Target, an HTH arsR-type domain-containing protein from the Terrabacteria group (possibly a single domain of it): MSKVTSVEFAKALADETRQKIMQACCCRGRAVNELVEEMGVSQPTVSHHLAILKEAGLVDVRHEGKQTFYTLNQSRMVACCGQLMVTFAPQEKATAAVSKVVA

Starting antibody Fv: VH: EVQLVQSGAEVKEPGSSVKVSCKASGGTFKLYTISWVRQAPGQGLEWMGVIFLLNGGANYAQKFQGRVTITADESTTTVYMELSSLRSDDTALYYCARRSLLADVPELRSLLKHPWGQGTLVTVSS VL: AIRMTQSPSSLSASVGDRVTITCRASQSIRDDLNWYQQKPGKAPKVLIYGASYLQSGVPSRFSGSGSGTDFTLTISRLQPEDFATYYCQQTFSDFWSFGGGTKVEIK

Predicted starting complex, target first:
């Protein structure tokens, strides 16, 4: 079973800077210095947000040489969103949309 | 029924490239990922990379970064893996494997299928 | 990358034996671990997903346990058709990794 609860997922999403970091990490690995430059906030702030995302299982961490790269875990994101839909929109229409993925 | 059908075996010379196809039938194309996994003779499974069909993004294993490209054609529901600068130790059986983006949703897990293609043998002459 | 260390690399057992295969992750992967069976000339087939959930159609003699870093696949009464190579796989990350495999030979 997934170890990320809907509450843990919601807490991970509840920050505008953290959401921007998630978007920046969507489609390729990002080093901390790239995110600092793009977000316009301090390195300790970026590192703090990345730690929250890592703890929630929402980013994949890779070490390449001396740099650390972060990539959004898209599978976890979609699974967490699907869990919220099942929990809060249990109507047949919403369930049917989610169920198409499993066919 | 969901099926992944791969292109046929290939014999290649060192230094050349190979492009293997994986045609997916059944199910909703965009809500899946397709991974490529290879297996050299007598060896274990080695993950090469993944494509997210929702947005076309791809992640590659560090070992293959720079040599592998994974792409998709939505109109034909086909995924391609291209491996360049071939060497003899690239001789392997290459599999595509599908995973649902909702694989970790508990209510859906029992309904999920985890199809693999039949494999494509790529032989790099020595 | 998350390294998966699988042991043993091979084993021989008799029909009816209890067989245990272990897999250790280099970091916590929670319960995001699959077990596969691969017979010669065939694509891998999933047996266990989410560390302990039996895939539909797989005999109940197969079971999985563990979470975090240490995982176990157990075959309670080995059958002749269980001759195969078994792999663990983590899916905690979108960058998959497999264990090195365990070849099970029937005496």
């Amino acid at each position: 079973m997934s170890k990320v609860t809907s509450v843990e997922f919601a807490k991970a999403l509840a920050d505008e800077t953290r959401q921007k970091i998630m978007q920046a990490c969507c489609c390729r690995g990002r080093a901390v210095n790239e995110l600092v430059e793009e977000m316009g906030v301090s390195q300790p702030t970026v590192s703090h947000h990345l730690a929250i995302l890592k703890e929630a299982g929402l980013v994949d961490v890779r070490h390449e040489g001396k740099q650390t790269f972060y990539t959004l875990n898209q599978s976890r994101m979609v699974a967490c969103c699907g869990q919220l839909m099942v929990t809060f929109a249990p109507q047949e229409k919403a369930t049917a949309a989610v169920s198409k993925v499993v066919a | 029924e969901v099926q992944l059908v791969q292109s046929g075996a290939e014999v290649k010379e060192p230094g050349s490239s190979v492009k293997v196809s994986c045609k997916a039938s059944g199910g909703t194309f965009k809500l899946y990922t397709i991974s490529w996994v290879r297996q050299a003779p007598g060896q274990g499974l080695e993950w090469m990379g993944v494509i997210f069909l929702l947005n076309g993004g791809a992640n590659y294993a560090q070992k293959f970064q720079g040599r592998v490209t994974i792409t998709a054609d939505e109109s034909t529901t086909t995924v391609y893996m291209e491996l360049s600068s071939l060497r003899s130790d690239d001789t392997a059986l290459y599999y595509c494997a599908r995973r649902s983006l909702l694989a970790d949703v508990p209510e859906l897990r029992s309904l999920l299928k985890h199809p693999w293609g039949q494999g494509t043998l790529v032989t790099v002459s020595s | 990358a998350i390294r998966m260390t699988q042991s043993p690399s091979s084993l021989s057992a008799s029909v009816g034996d209890r067989v245990t295969i272990t897999c250790r992750a280099s970091q916590s992967i929670r319960d995001d671990l699959n077990w596969y069976q691969q017979k010669p000339g065939k694509a891998p087939k999933v047996l266990i997903y989410g560390a302990s959930y039996l895939q539909s159609g797989v005999p109940s003699r197969f079971s999985g346990s563990g979470s975090g870093t240490d995982f176990t696949l157990t075959i309670s009464r080995l059958q002749p058709e269980d001759f195969a190579t078994y792999y663990c796989q983590q899916t905690f990350s979108d960058f998959w990794s497999f264990g090195g495999g365990t070849k099970v030979e029937i005496k």

The site includes the target's helical stretch from Q74 to V86, the C-terminal valines V98, V101 and V102, and a strand bearing D60. The VH loops lie mainly against the helices, while VL reaches D60, N73 to R76 and the N-terminus. Numbering is sequential along each chain; binder residues are labelled VH or VL, and unlabelled residues are the target's. All structures and effects on binding are computed, not measured. Each candidate is compared with the baseline, the best design up to that point.

The first candidate carries VH L108V, shortening a CDR-H3 leucine that packs against V98 and V102. It ranks about level with the baseline and is not kept. The valine only grazes V98, suggesting that the leucine's full reach is dispensable.

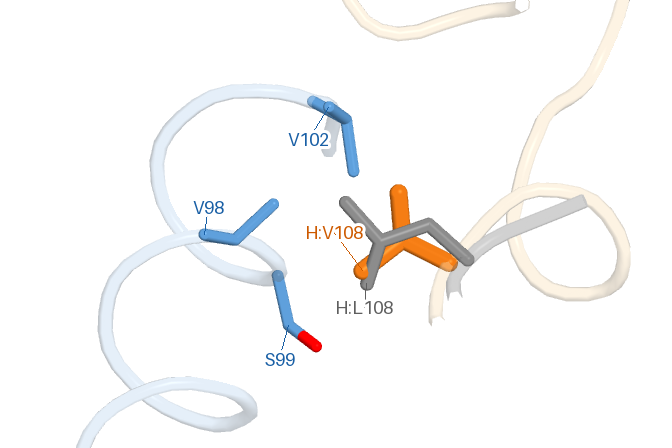
VH L108V near V98, S99 and V102, with the old side chain gray, the new one orange and target residues blue. Here and below, any dashes link polar atoms that lie close in one sampled model; only those that persist from model to model count as bonds in the text.

VH L102F replaces another CDR-H3 leucine, which rests on V78 and V98. The ranking is essentially unchanged, and the leucine stays. The phenylalanine meets V101 instead, while VH V105 loses Q83; one hydrophobic contact seems to substitute for another.

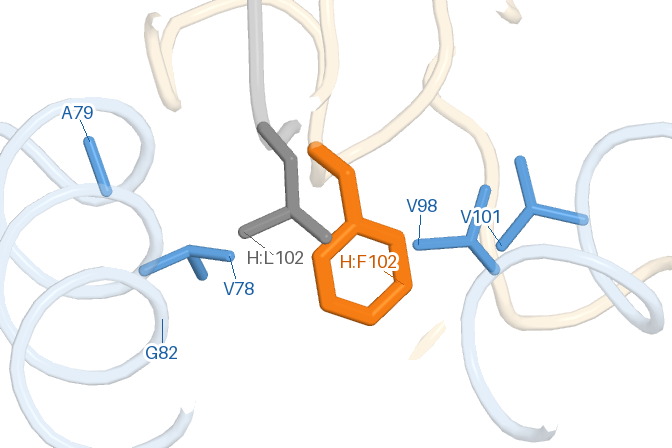
VH L102F with V78, V98 and V101.

In CDR-H3, VH E107 lies against V86, and VH E107F makes it aromatic. This candidate ranks far lower, with no reliable pose. A hydrophobic neighbour is evidently not reason enough to put a ring here.

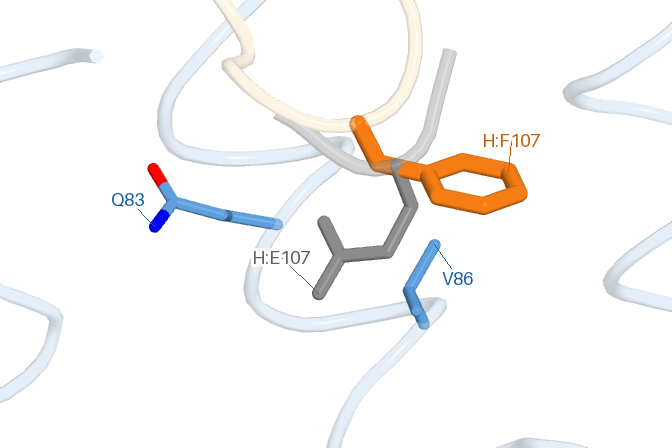
VH E107F laid onto the baseline pose, beside Q83 and V86.

VL D94L alters a CDR-L3 aspartate that packs on N73 and hydrogen-bonds to S75 and the Q74 backbone. Its own backbone bonds to D60, despite their like charges. The result ranks far lower, and the model cannot place it confidently. Leucine removes the repulsion but cannot make side-chain hydrogen bonds, which probably matter more.

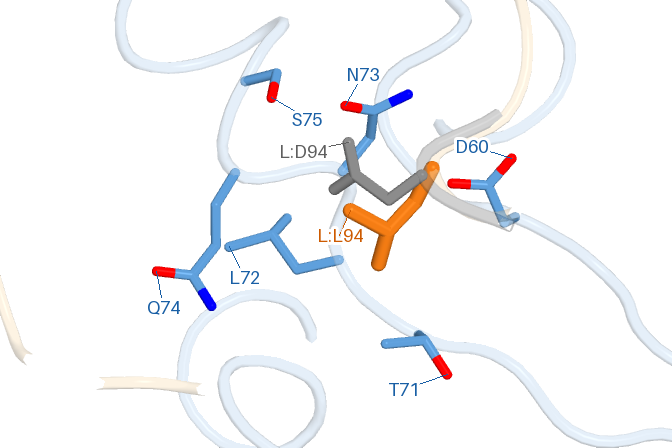
VL D94L among D60, N73, Q74 and S75.

VL D94A cuts the same aspartate, with its bonds to Q74 and S75, back to a methyl group. It too ranks far below the baseline and lacks a dependable pose. Leucine's bulk alone is therefore unlikely to explain the previous result.

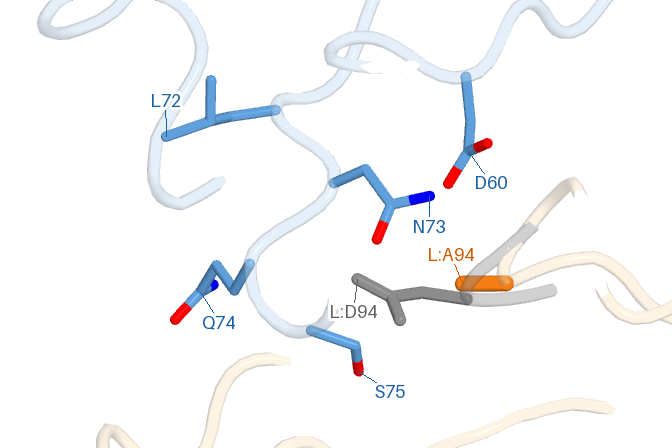
VL D94A with D60 and N73 to S75.

VH R109L changes a CDR-H3 arginine that only brushes S2. The ranking falls steeply, and the binding mode becomes uncertain. So faint a contact does not explain the loss; the arginine may support the loop itself.

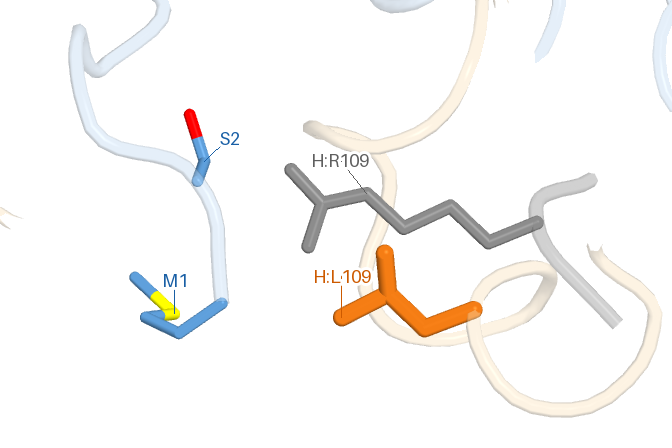
VH R109L near M1 and S2.

In CDR-H2, VH N55T replaces an asparagine hydrogen-bonded to Q74. The candidate ranks lower and yields no trustworthy pose. Threonine is polar too, but its shorter, branched side chain may be unable to reach the glutamine.

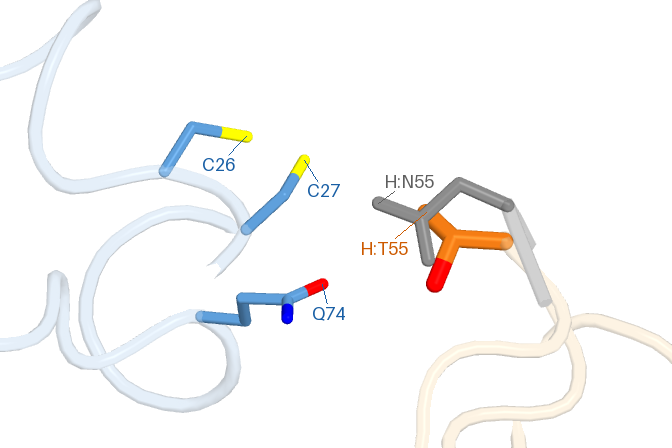
VH N55T with C26, C27 and Q74.

VH E107M puts a flexible, uncharged chain in place of the glutamate against V86. It ranks far lower, again without a settled pose. Since both methionine and phenylalanine fare poorly, the charge or polarity of glutamate may matter, although the V86 contact does not show why.

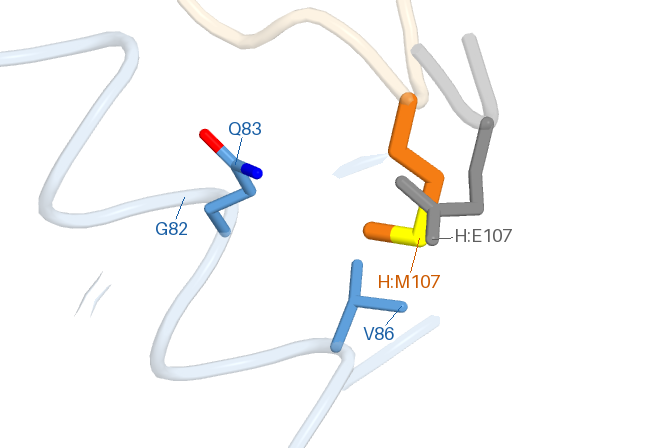
VH E107M laid onto the baseline pose, near G82, Q83 and V86.

VH L112G removes a CDR-H3 side chain that packs on V102. This candidate ranks higher and becomes the baseline. The glycine makes no stable target contact, but VL D94 gains a hydrogen bond to the S75 backbone and VH Q62 meets E64. Meanwhile, VH V105 loses Q83 and VL R30 approaches the like-charged R76. A more flexible loop may let the Fv settle differently.

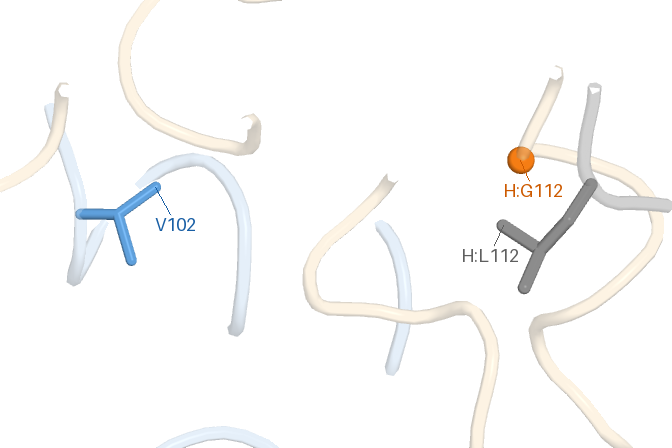
VH L112G beside V102.

VL S93G strips the CDR-L3 serine that hydrogen-bonds to D60. It ranks far lower than the new baseline, and its placement is unreliable. Losing the hydroxyl and loosening the backbone next to VL D94 could both contribute.

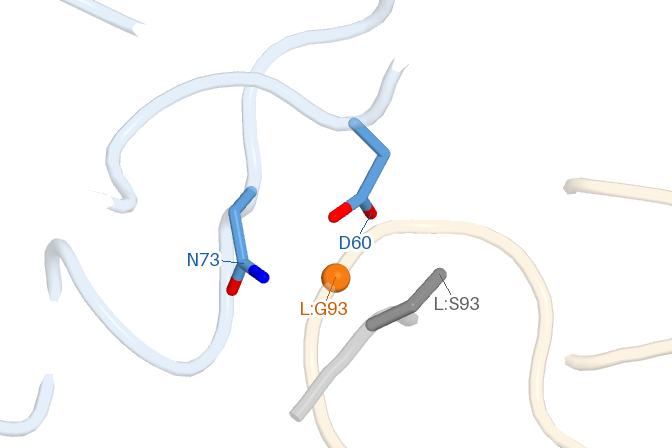
VL S93G laid onto the baseline pose, with D60 and N73.

VL D94L is tested again, now that the aspartate bonds to the backbones of both Q74 and S75. Once more it ranks far lower, with no convincing pose. The apparent need for these polar contacts persists alongside VH L112G.

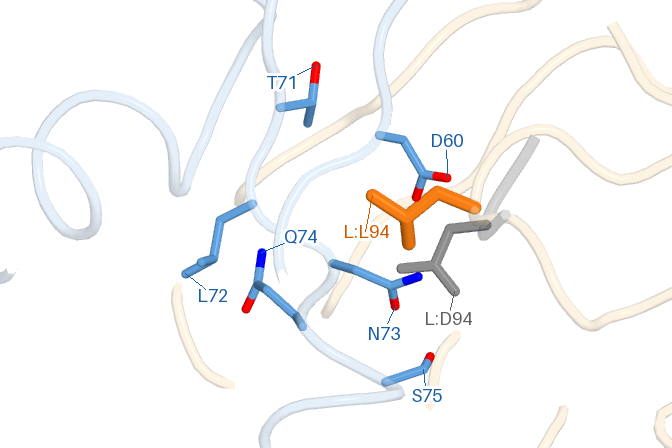
VL D94L with D60, T71 and N73 to S75.

VH P106L exchanges a CDR-H3 proline in marginal contact with K3 and Q83. The candidate ranks about the same and is set aside. The leucine just skims Q83, while VH V105 regains its packing there. Neither residue seems to contribute much directly.

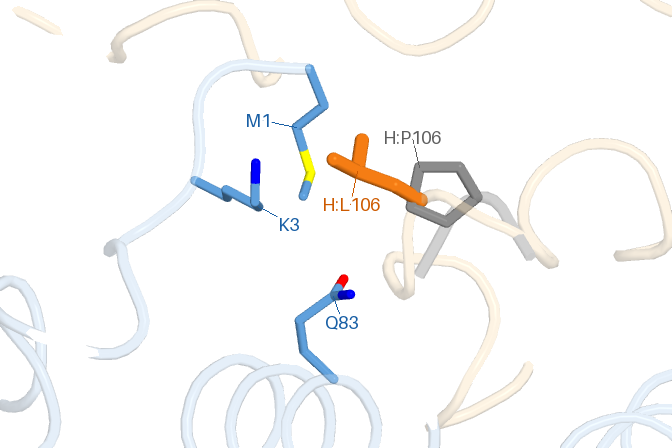
VH P106L near M1, K3 and Q83.

VL D94N keeps the shape of the aspartate at N73 to S75 but removes its charge. Even this ranks far lower and leaves the pose unresolved. Taken with leucine and alanine, it points to the carboxylate itself, which suits the backbone NH groups at the start of a helix.

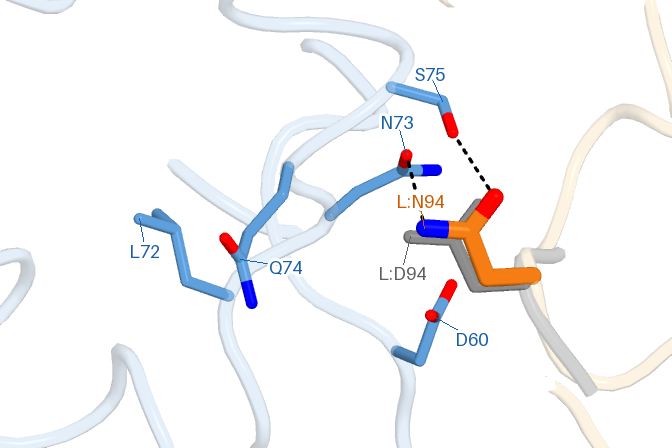
VL D94N with D60, N73, Q74 and S75.

VH A58I enlarges a CDR-H2 alanine that scarcely reaches C27. The ranking holds steady, so alanine is retained. Isoleucine makes no firmer contact, and its extra bulk probably misses the target.

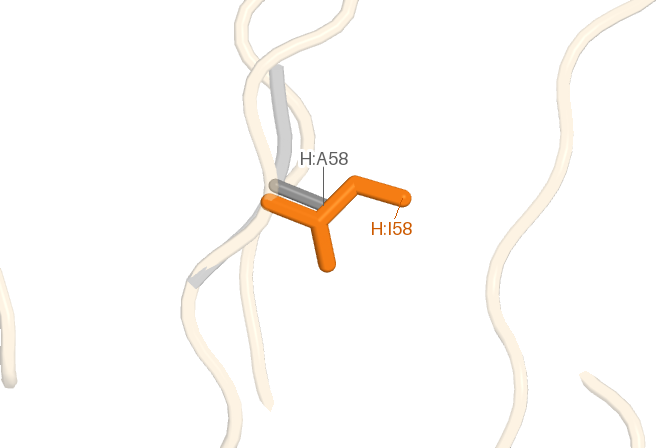
VH A58I, with no target residue close enough to be drawn.

VH L102K introduces a charge at a leucine that, in this baseline, lightly touches V98. The candidate ranks far lower and cannot be docked with confidence. Phenylalanine was tolerated earlier, so this position among target valines appears to need a nonpolar side chain.

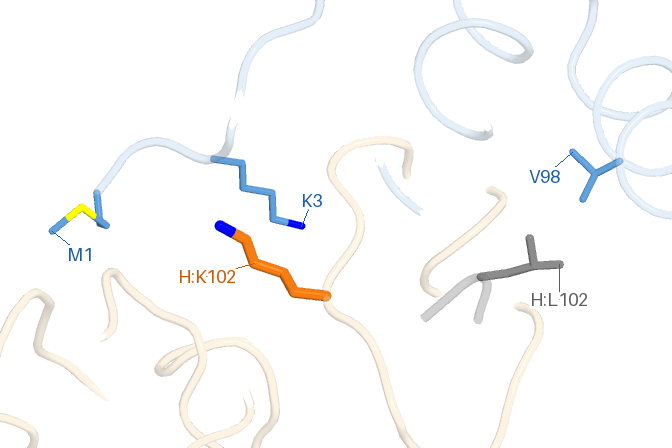
VH L102K laid onto the baseline pose, with M1, K3 and V98.

VH G57S adds a small polar side chain to a CDR-H2 glycine at the edge of C27. It ranks higher and is carried forward. The serine packs on C27 and hydrogen-bonds to Q74, plausibly filling a small gap while giving the glutamine another partner.

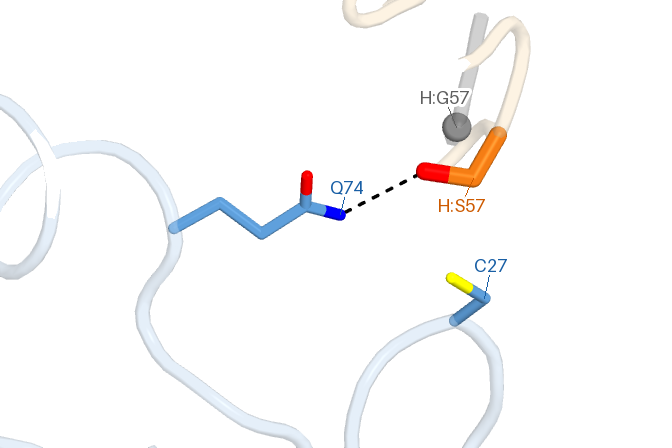
VH G57S with C27 and Q74.

VH S57I then swaps that serine, touching C27 and Q74, for a larger hydrophobic residue. The change ranks lower and is dropped. Isoleucine keeps the C27 packing and VH F52 gains S75, but the bond to Q74 disappears. This suggests that the hydroxyl accounts for much of serine's advantage.

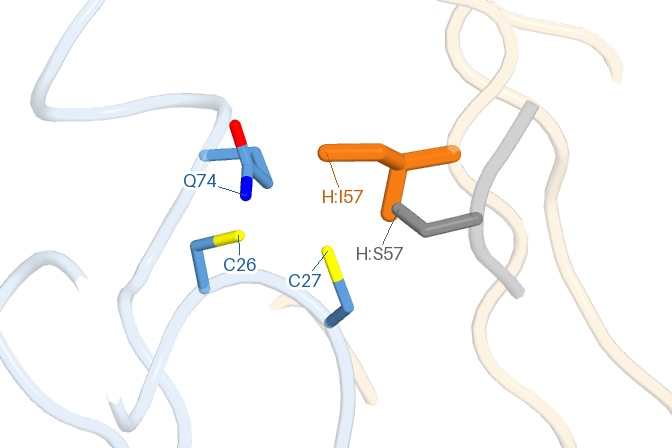
VH S57I with C26, C27 and Q74.

In CDR-L1, VL D32Y replaces an aspartate that forms a salt bridge with R76. The candidate ranks higher and takes over as the baseline. Tyrosine packs against K3 and R76 and hydrogen-bonds to the V4 backbone. VL R30 moves away from R76, packs on M1 and V4 and forms a salt bridge with E8, while VL F95 loses R62. Broader engagement of the N-terminus probably outweighs the lost ion pair.

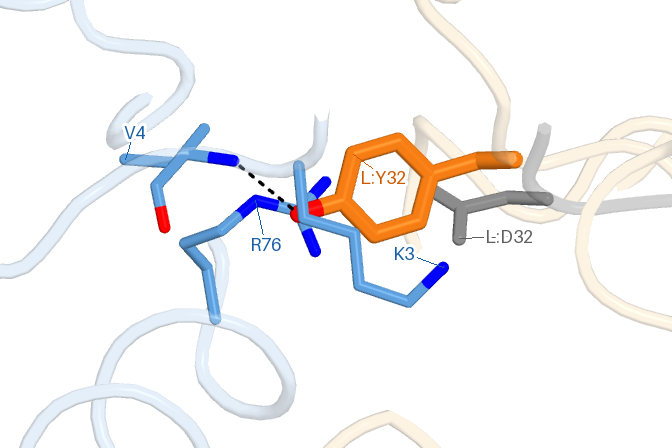
VL D32Y with K3, V4 and R76.

The best design combines VH L112G, VH G57S and VL D32Y. It ranks far higher than the starting Fv, and its predicted interface is confident.

Final sequence: VH: EVQLVQSGAEVKEPGSSVKVSCKASGGTFKLYTISWVRQAPGQGLEWMGVIFLLNGSANYAQKFQGRVTITADESTTTVYMELSSLRSDDTALYYCARRSLLADVPELRSLGKHPWGQGTLVTVSS VL: AIRMTQSPSSLSASVGDRVTITCRASQSIRDYLNWYQQKPGKAPKVLIYGASYLQSGVPSRFSGSGSGTDFTLTISRLQPEDFATYYCQQTFSDFWSFGGGTKVEIK

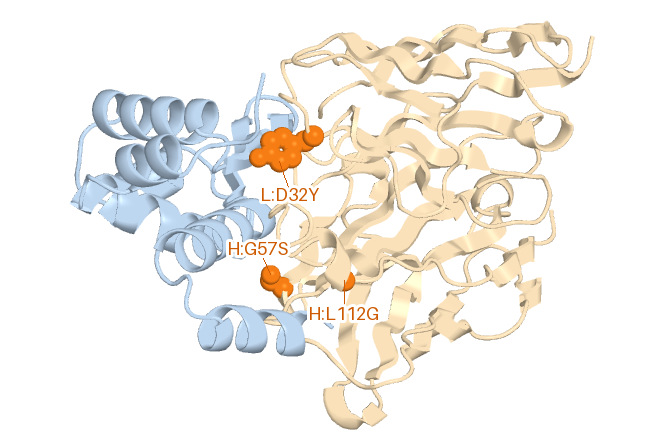
The final complex, with the target pale blue, the binder pale orange and the side chains that differ from the start as orange spheres.

The predictions favor a binder anchored by precise polar contacts at D60 and N73 to S75. That means aspartate at VL 94 for the start of the helix, serine at VL 93 for D60, and asparagine at VH 55 and serine at VH 57 for Q74. At VL 32, they favor tyrosine, which can lie against K3 and R76 and bond to the N-terminal backbone.

The target's valine-rich helices suit nonpolar CDR-H3 side chains, with some latitude in size: leucine or phenylalanine at VH 102, and leucine or valine at VH 108. Glycine is preferred to leucine at VH 112, and larger residues at VH 58 and VH 106 bring no predicted gain. The changes to avoid are neutralizing VL D94, even beside the acidic D60, removing the hydroxyl at VL 93 or VH 57, placing lysine at VH 102, and making VH E107 or VH R109 hydrophobic, however modest their contacts appear.